# Fitting a minibinder to an Asp23 family protein

This site asks a binder to do several kinds of chemistry at once. Exposed strand backbone offers hydrogen bonds, nonpolar side chains on a helix and nearby loops offer surface to bury, and acidic and basic groups lie close by. The target is an Asp23 family protein from Pseudonocardiales, with a cell envelope-related function, and the binder has 93 residues. Every structure and outcome here is computed, not measured.

Target: MGAADRDPADGADPTEFAEVVARAVTEHPAVARLDGGPHGVIATHLPGRRVVGVRALERGEPVEVGVVLRWGHSLPRVADELRERVRAVAGHVPVDVTITGVTAPTEETDGSGHPS

Starting binder: STRRVRIKLENGTYLDIYFLYDENGKFEGLAFRFRDENDPNPDIKPVAQKLRDDGTVEIIAYDEDGNEYVKEFAPDEDIDEEDVIRLIEKALR

Predicted starting complex, target first:
């Protein structure tokens, strides 16, 4: 990341706080994707774009994340791990984790992930 | 351990609810699976679970209009599976 001076390879505006949170969440191996829930209410609206699945307006304020998780993980444990990741960038704030589904992120051709 | 309950929806499809428990029988959460043979639908998400920072678990069911039906369980409260099932059935009829 080009940090304070834009990374020429990306050519994008500086990373917004909500986008930093989104990256921290999606890097967790149990997370298949971010998800805004019904009607997309878990989101941060930025100029010209939305960060779906993250409601994070400012550091020091509560954060909400919405995720679809991969099958086979302990949901409470993943939620705790996600909170740790979010707090590393957001500070000591409440973090709510909403799980909207459980699925396998690569199963479109794999066929695994059916519960027994 | 896992306990599966299958609910038949009014449109004739099925929702599988998986109640997840650890080895001591403590509730760990829900997982959901819609039965779809043709096209895994694009994420109609009629049920979610919100794991609050204080350990409270909210089970949230949404009806077609987006109204929320919520049941909360405290961090050490035993889940009431029948209450959860009724909540979901009420929202999804």
């Amino acid at each position: 990341m080009g940090a304070a001076d834009r990374d020429p390879a990306d050519g994008a505006d500086p990373t917004e706080f909500a986008e930093v949170v989104a990256r921290a969440v999606t890097e967790h191996p149990a997370v298949a994707r971010l998800d805004g829930g019904p009607h997309g209410v878990i989101a941060t609206h930025l100029p010209g774009r939305r960060v779906v699945g993250v409601r994070a307006l400012e550091r020091g304020e509560p954060v909400e994340v919405g995720v679809v998780l991969r099958w086979g993980h302990s949901l409470p444990r993943v939620a705790d791990e996600l909170r740790e990741r979010v707090r590393a960038v957001a500070g000591h704030v409440p973090v709510d984790v909403t799980i909207t589904g459980v699925t396998a992120p690569t199963e479109e051709t794999d066929g695994s992930g059916h519960p027994s | 351990s896992t306990r599966r309950v299958r609910i038949k929806l009014e449109n004739g499809t099925y929702l599988d609810i998986y109640f997840l428990y650890d080895e001591n029988g403590k509730f760990e959460g829900l997982a959901f699976r819609f039965r779809d043979e043709n096209d895994p639908n694009p994420d109609i998400k009629p049920v979610a679970q919100k794991l609050r920072d204080d350990g409270t678990v909210e089970i949230i069911a949404y009806d077609e209009d987006g109204n929320e039906y919520v049941k909360e369980f405290a961090p050490d409260e035993d889940i009431d599976e029948e209450d959860v099932i009724r909540l979901i059935e009420k929202a999804l009829r």

At the start, the binder's fourth strand pairs with the target's backbone at Val97 and Ile99, while its second and third strands face target Trp71, Leu75, Pro76 and Val102. Each round modifies the incumbent, the best design so far, and is judged against it.

## Round 1: E28D

With E28D, predicted affinity stays about level with the incumbent's. Binder Glu28, on the third strand, rests against target Pro76. The shorter Asp instead hydrogen-bonds to target Ser74 and pairs its backbone with Leu75. The trade seems even, and the starting design stays.

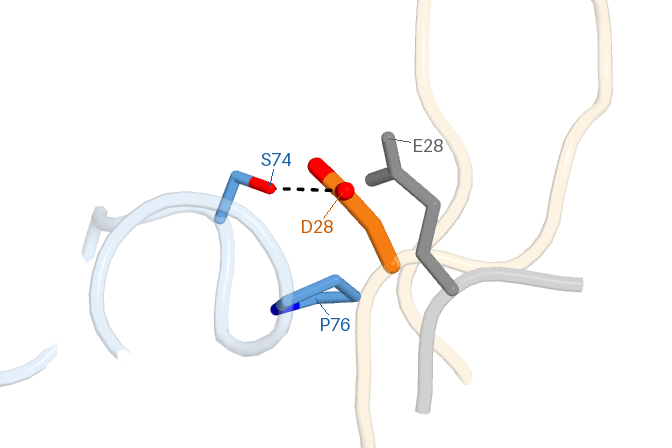
E28D beside target Ser74 and Pro76, with the old side chain gray, the new one orange and target residues blue. Here and below, any dashes link polar atoms that lie close in one sampled model; only those that persist from model to model count as bonds in the text.

## Round 2: F32I

Following F32I, modelled affinity increases. Binder Phe32, also on the third strand, only grazes target Val102, and Ile makes no steady contact. Elsewhere, binder Asp43 settles against target Arg33, and binder Tyr62 against target His39. Any benefit is probably indirect, perhaps through how the sheet sits. F32I joins the incumbent.

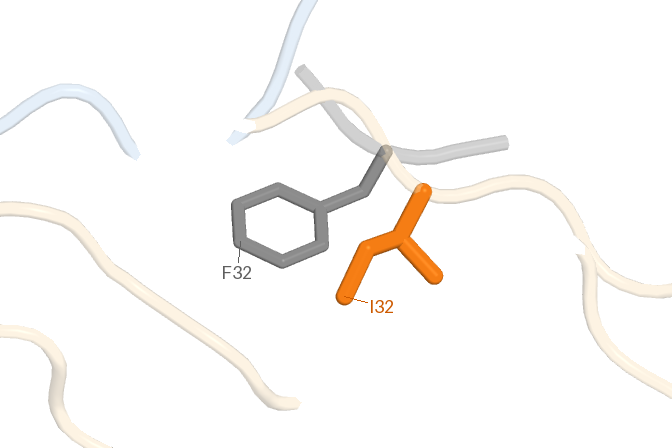
F32I, with no target residue near enough to draw.

## Round 3: K50R/L51I

K50R/L51I appears to impair predicted binding. Both swaps lie on the pairing strand. Binder Lys50 forms salt bridges with target Glu64 and Asp96, whereas Arg keeps only Glu64. Ile51 still meets target Ala79 and Ile99, but the backbone hydrogen bond to Arg83 goes. Either loss could matter, and the pair is dropped.

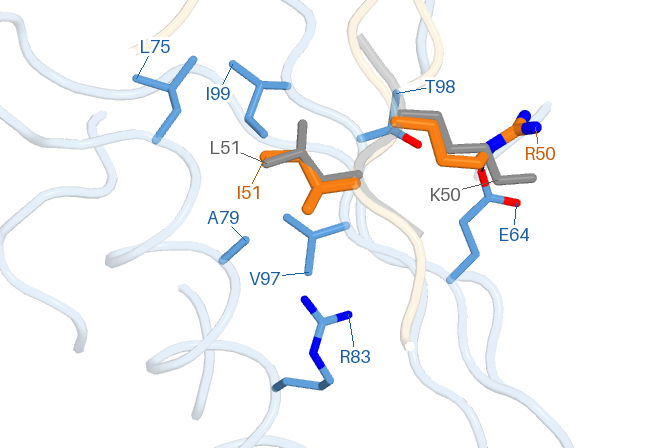
K50R/L51I among target Glu64, Leu75, Ala79, Arg83, Val97, Thr98 and Ile99.

## Round 4: E37M

E37M, in a binder loop, leaves predicted binding much as it is. Neither Glu nor Met makes steady contact with the target. Binder Asp43 loses its salt bridge to target Arg33 without evident cost. The incumbent stands.

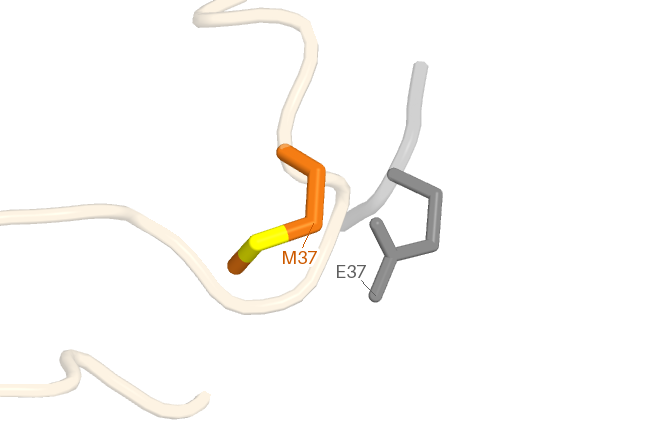
E37M, with the old binder laid onto the new pose and no target residue near enough to draw.

## Round 5: K45A

The K45A variant roughly keeps its predicted affinity. In this incumbent, binder loop residue Lys45 merely brushes target Pro38 and Thr100, so trimming it to Ala removes little. The bridge from binder Asp43 to target Arg33 again lapses. The swap is not kept.

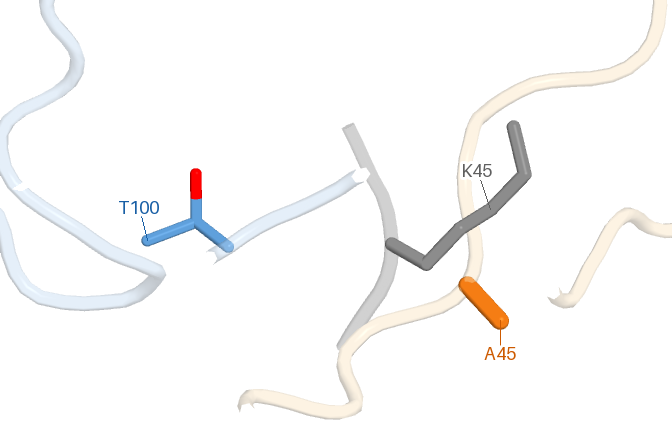
K45A beside target Thr100.

## Round 6: L30Y/V70I

Should the binder carry L30Y/V70I, its affinity is expected to fall. Binder position 30, on the third strand, skims target Leu75 and Val102 as either Leu or Tyr. Position 70, on the sixth, has no steady target contact either way. The contacts with target Arg33 and His39 gained in round 2 disappear, but neither swap can be singled out. Both are discarded.

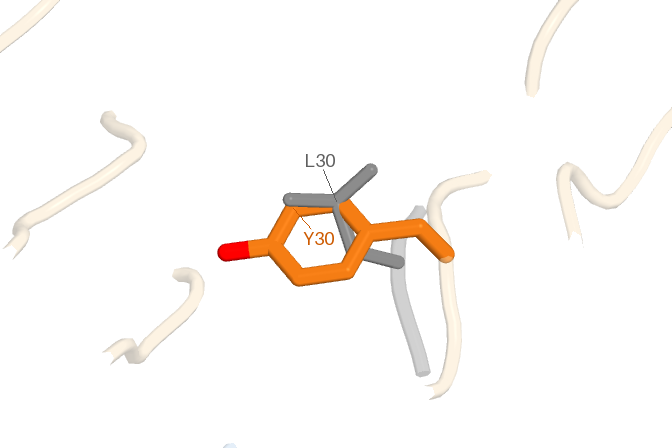
L30Y, with no target residue near enough to draw.

## Round 7: L20F/E28D

With L20F/E28D, predicted affinity improves on the incumbent's. On the binder's second strand, Leu20 lies against target Leu75, while Phe turns to Trp71, a natural partner for an aromatic ring. Binder Glu28 by now hydrogen-bonds to target Ser74; Asp preserves that, gives up Pro76 and adds backbone pairing with Leu75. Binder Asp53 also gains a hydrogen bond to the backbone of target Val95.

E28D alone was neutral on the starting design, which points toward Phe20 or the combination, though L20F is never tested alone. Both swaps are carried forward.

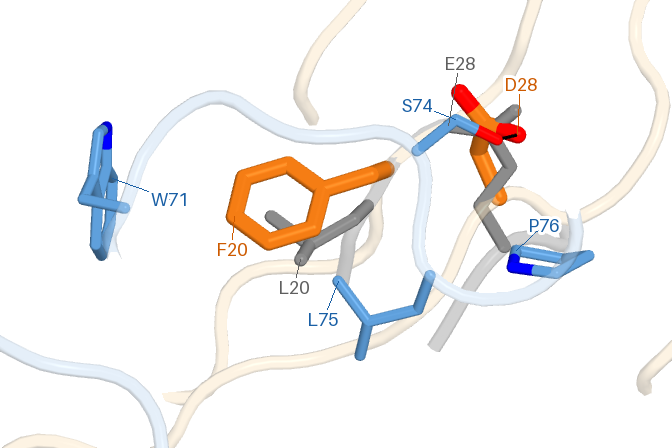
L20F/E28D with target Trp71, Ser74, Leu75 and Pro76.

## Round 8: R33H

Following R33H, modelled affinity is about maintained. The binder's own Arg33, on the third strand, leans on target Trp71 and Ala104 and hydrogen-bonds to the backbone of Val102 and Thr103. His preserves all but the Thr103 bond, while fourth-strand contacts reshuffle. A full positive charge seems unnecessary here, but Arg stays.

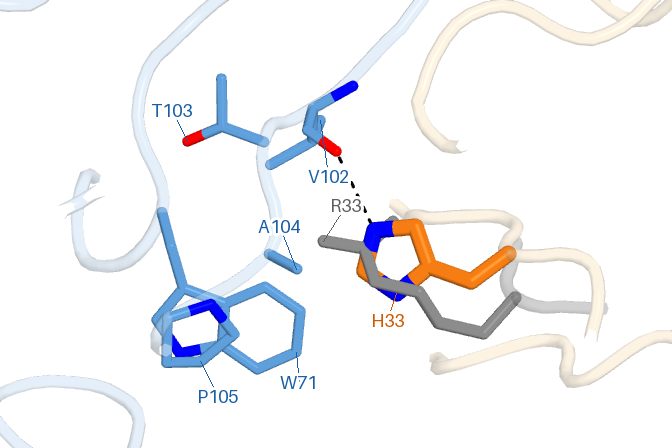
R33H with target Trp71, Val102, Thr103, Ala104 and Pro105.

## Round 9: A31G

A31G appears to impair predicted binding severely. The methyl of binder Ala31, on the third strand, nestles against target Trp71 and Val102, and Gly loses both contacts. The likely costs are an unfilled nonpolar space and a more flexible strand. A new contact between binder Phe20 and target His114 does not compensate, so Ala remains.

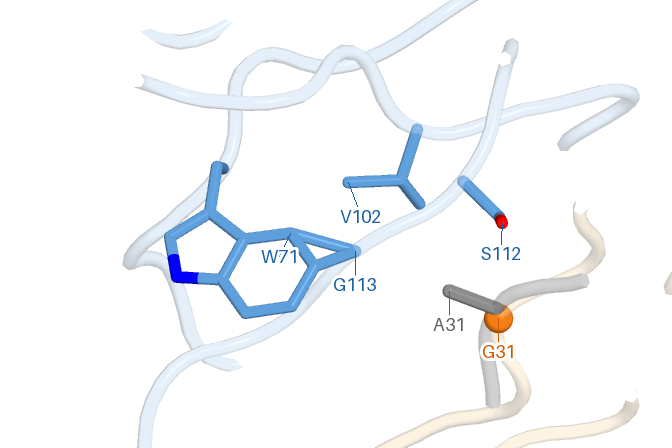
A31G with target Trp71, Val102, Ser112 and Gly113.

## Round 10: D43E

D43E, in a binder loop, weakens predicted binding. Asp43 forms a salt bridge with target Arg33, pairs its backbone with Val102 and touches Thr103. Glu retains only the salt bridge. Since that bridge has lapsed harmlessly before, the extra methylene probably hurts by disturbing the loop's fit. The incumbent is unchanged.

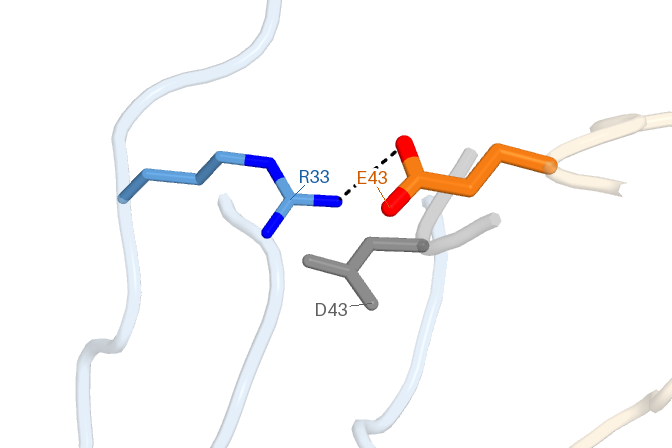
D43E near target Arg33, with the old binder laid onto the new pose.

## Round 11: I32Y

The I32Y variant gains predicted affinity. Where binder Ile32 has no steady partner, Tyr hydrogen-bonds to the backbone of target Thr100 and lies over Gly101. Glycine leaves room for a ring, and the hydroxyl, absent from the original Phe, plausibly anchors it. Binder Lys45 also gains contact with target Gly37 and a salt bridge to Asp35, while binder Asp43 loses its bridge. This becomes the incumbent.

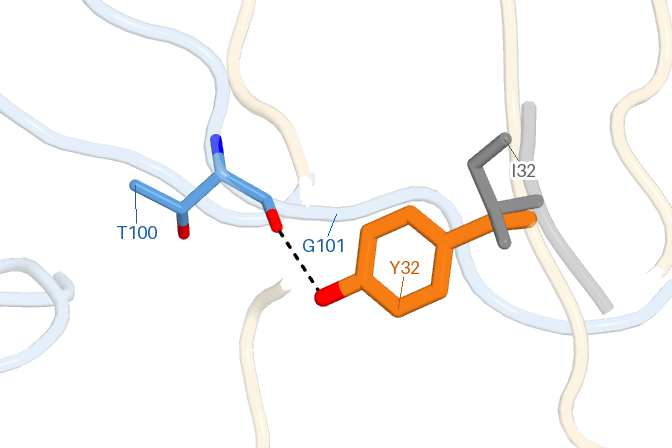
I32Y with target Thr100 and Gly101.

## Round 12: V47Q/R52K

Should the binder carry V47Q/R52K, its affinity is expected to fall sharply. On the fourth strand, position 47 hardly reaches target Thr100 as Val or Gln. Lys52 keeps the Arg's contact with target Asp96 and adds a backbone hydrogen bond to Arg83. These local changes explain little, but binder Tyr32 loses its hold on target Thr100 and Gly101, which may be the cost. The swaps cannot be separated, and neither is kept.

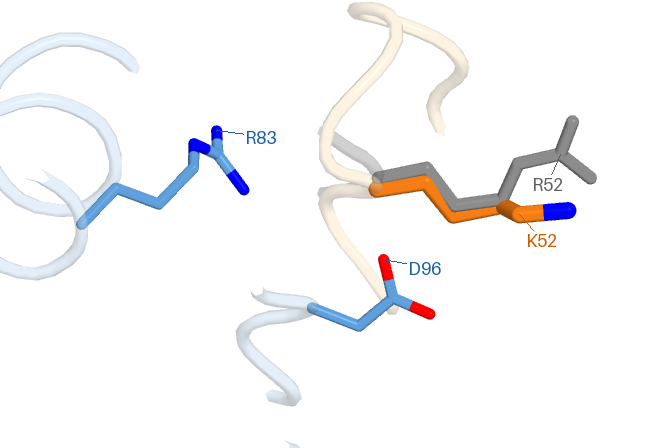
R52K with target Arg83 and Asp96.

## Round 13: K45Q

With K45Q, predicted affinity is roughly retained. Binder Lys45 now lies along target Asp35, Gly37 and Pro38, forming a salt bridge with the Asp. Gln replaces all this with a hydrogen bond to Asp35. As with Ala earlier, the charge looks dispensable, though Lys stays.

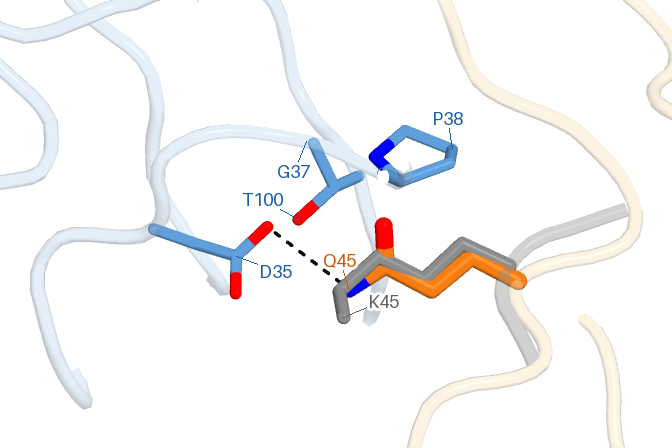
K45Q with target Asp35, Gly37, Pro38 and Thr100.

## Round 14: A31L

Following A31L, modelled affinity decreases steeply. Leu keeps the Ala's contact with target Val102 but loses Trp71. Binder Tyr18 also parts from Trp71, and binder Tyr32 from target Gly101, as though the extra bulk props the surfaces apart. Together with the Gly result, this suggests a space sized for a methyl group. Ala is retained.

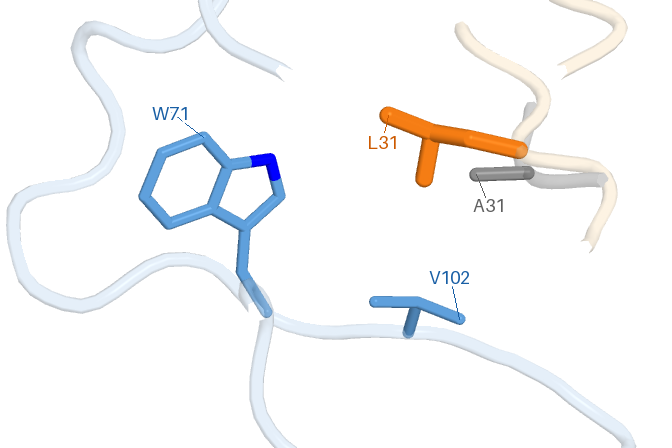
A31L with target Trp71 and Val102.

## Round 15: Y62R

Y62R appears to impair predicted binding. Binder Tyr62, on the fifth strand, sits against target Pro38. Arg keeps that contact and adds a hydrogen bond to His39, yet binder Lys45 leaves target Gly37 and Pro38, and binder Tyr32 leaves Gly101. A flat ring may seat the proline better than a flexible, charged chain does. The swap is dropped.

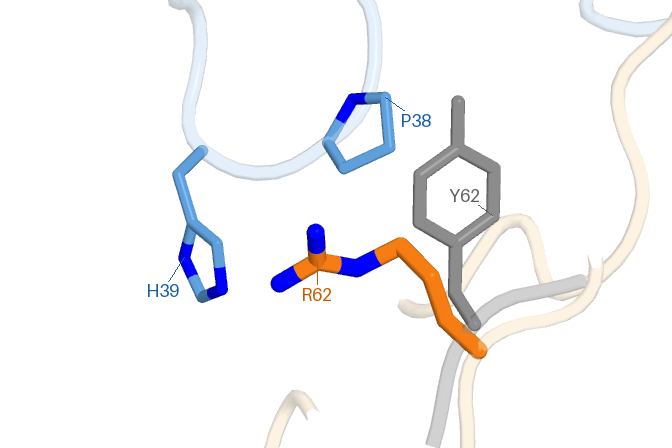
Y62R with target Pro38 and His39.

## Round 16: D28F

D28F greatly weakens predicted binding. Phe contacts target Ser74 and Pro76 but forfeits the Asp's hydrogen bond to Ser74 and its backbone pairing with Leu75. Binder Tyr32 and Lys45 lose contacts too. With Glu and Asp both tolerated, this position seems to prefer an acidic side chain to a bulky nonpolar ring. Asp stays.

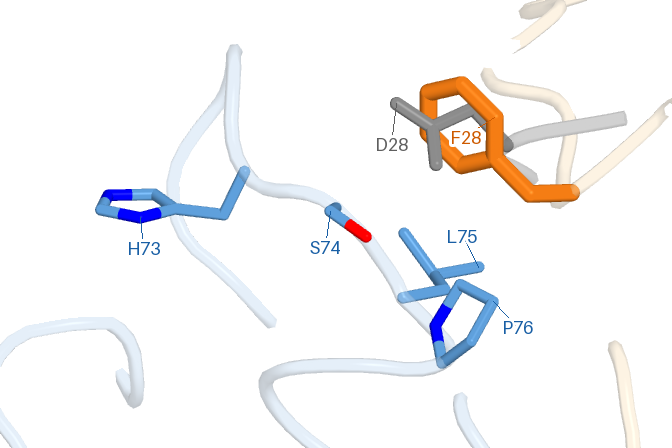
D28F with target His73, Ser74, Leu75 and Pro76.

## What this target wants

The best design is the incumbent from round 11, carrying L20F/E28D/F32Y relative to the start. Its predicted binding is far better than the starting binder's, and its interface is modelled with confidence.

Final binder: STRRVRIKLENGTYLDIYFFYDENGKFDGLAYRFRDENDPNPDIKPVAQKLRDDGTVEIIAYDEDGNEYVKEFAPDEDIDEEDVIRLIEKALR

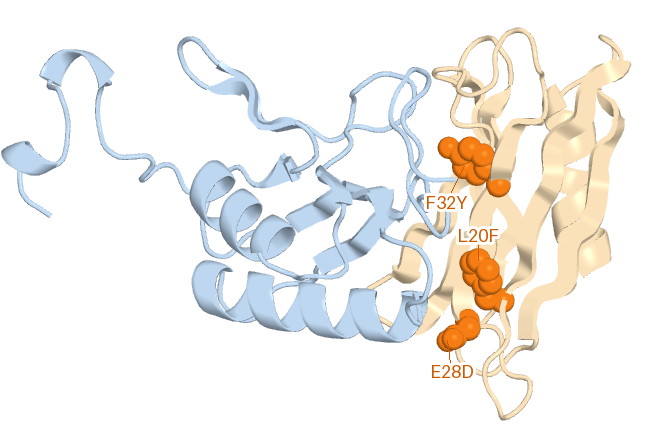
The final complex, with the target pale blue, the binder pale orange and side chains that differ from the start as orange spheres.

The predictions favor an intact fourth strand, with binder Gln49 and Leu51 pairing to the backbone of target Ile99 and Val97. Along it, Leu51 covers target Ala79 and Ile99, Lys50 meets target Glu64 and Asp96, and the adjoining Asp53 meets target Arg87. Both paired swaps on this strand fare poorly, even though they are largely conservative.

Around target Trp71, the favored arrangement is aromatic Tyr18 and Phe20 with a small Ala31. The models also prefer an acid at binder position 28 beside target Ser74, Tyr32 reaching the backbone of target Thr100, the short Asp at 43, and Tyr62 against target Pro38. Binder positions 33, 37 and 45 tolerate the swaps tried.

Above all, the predictions argue against shrinking Ala31 to Gly, enlarging it to Leu, or putting Phe at 28. They also caution against chasing an extra hydrogen bond or salt bridge at the expense of the surrounding fit.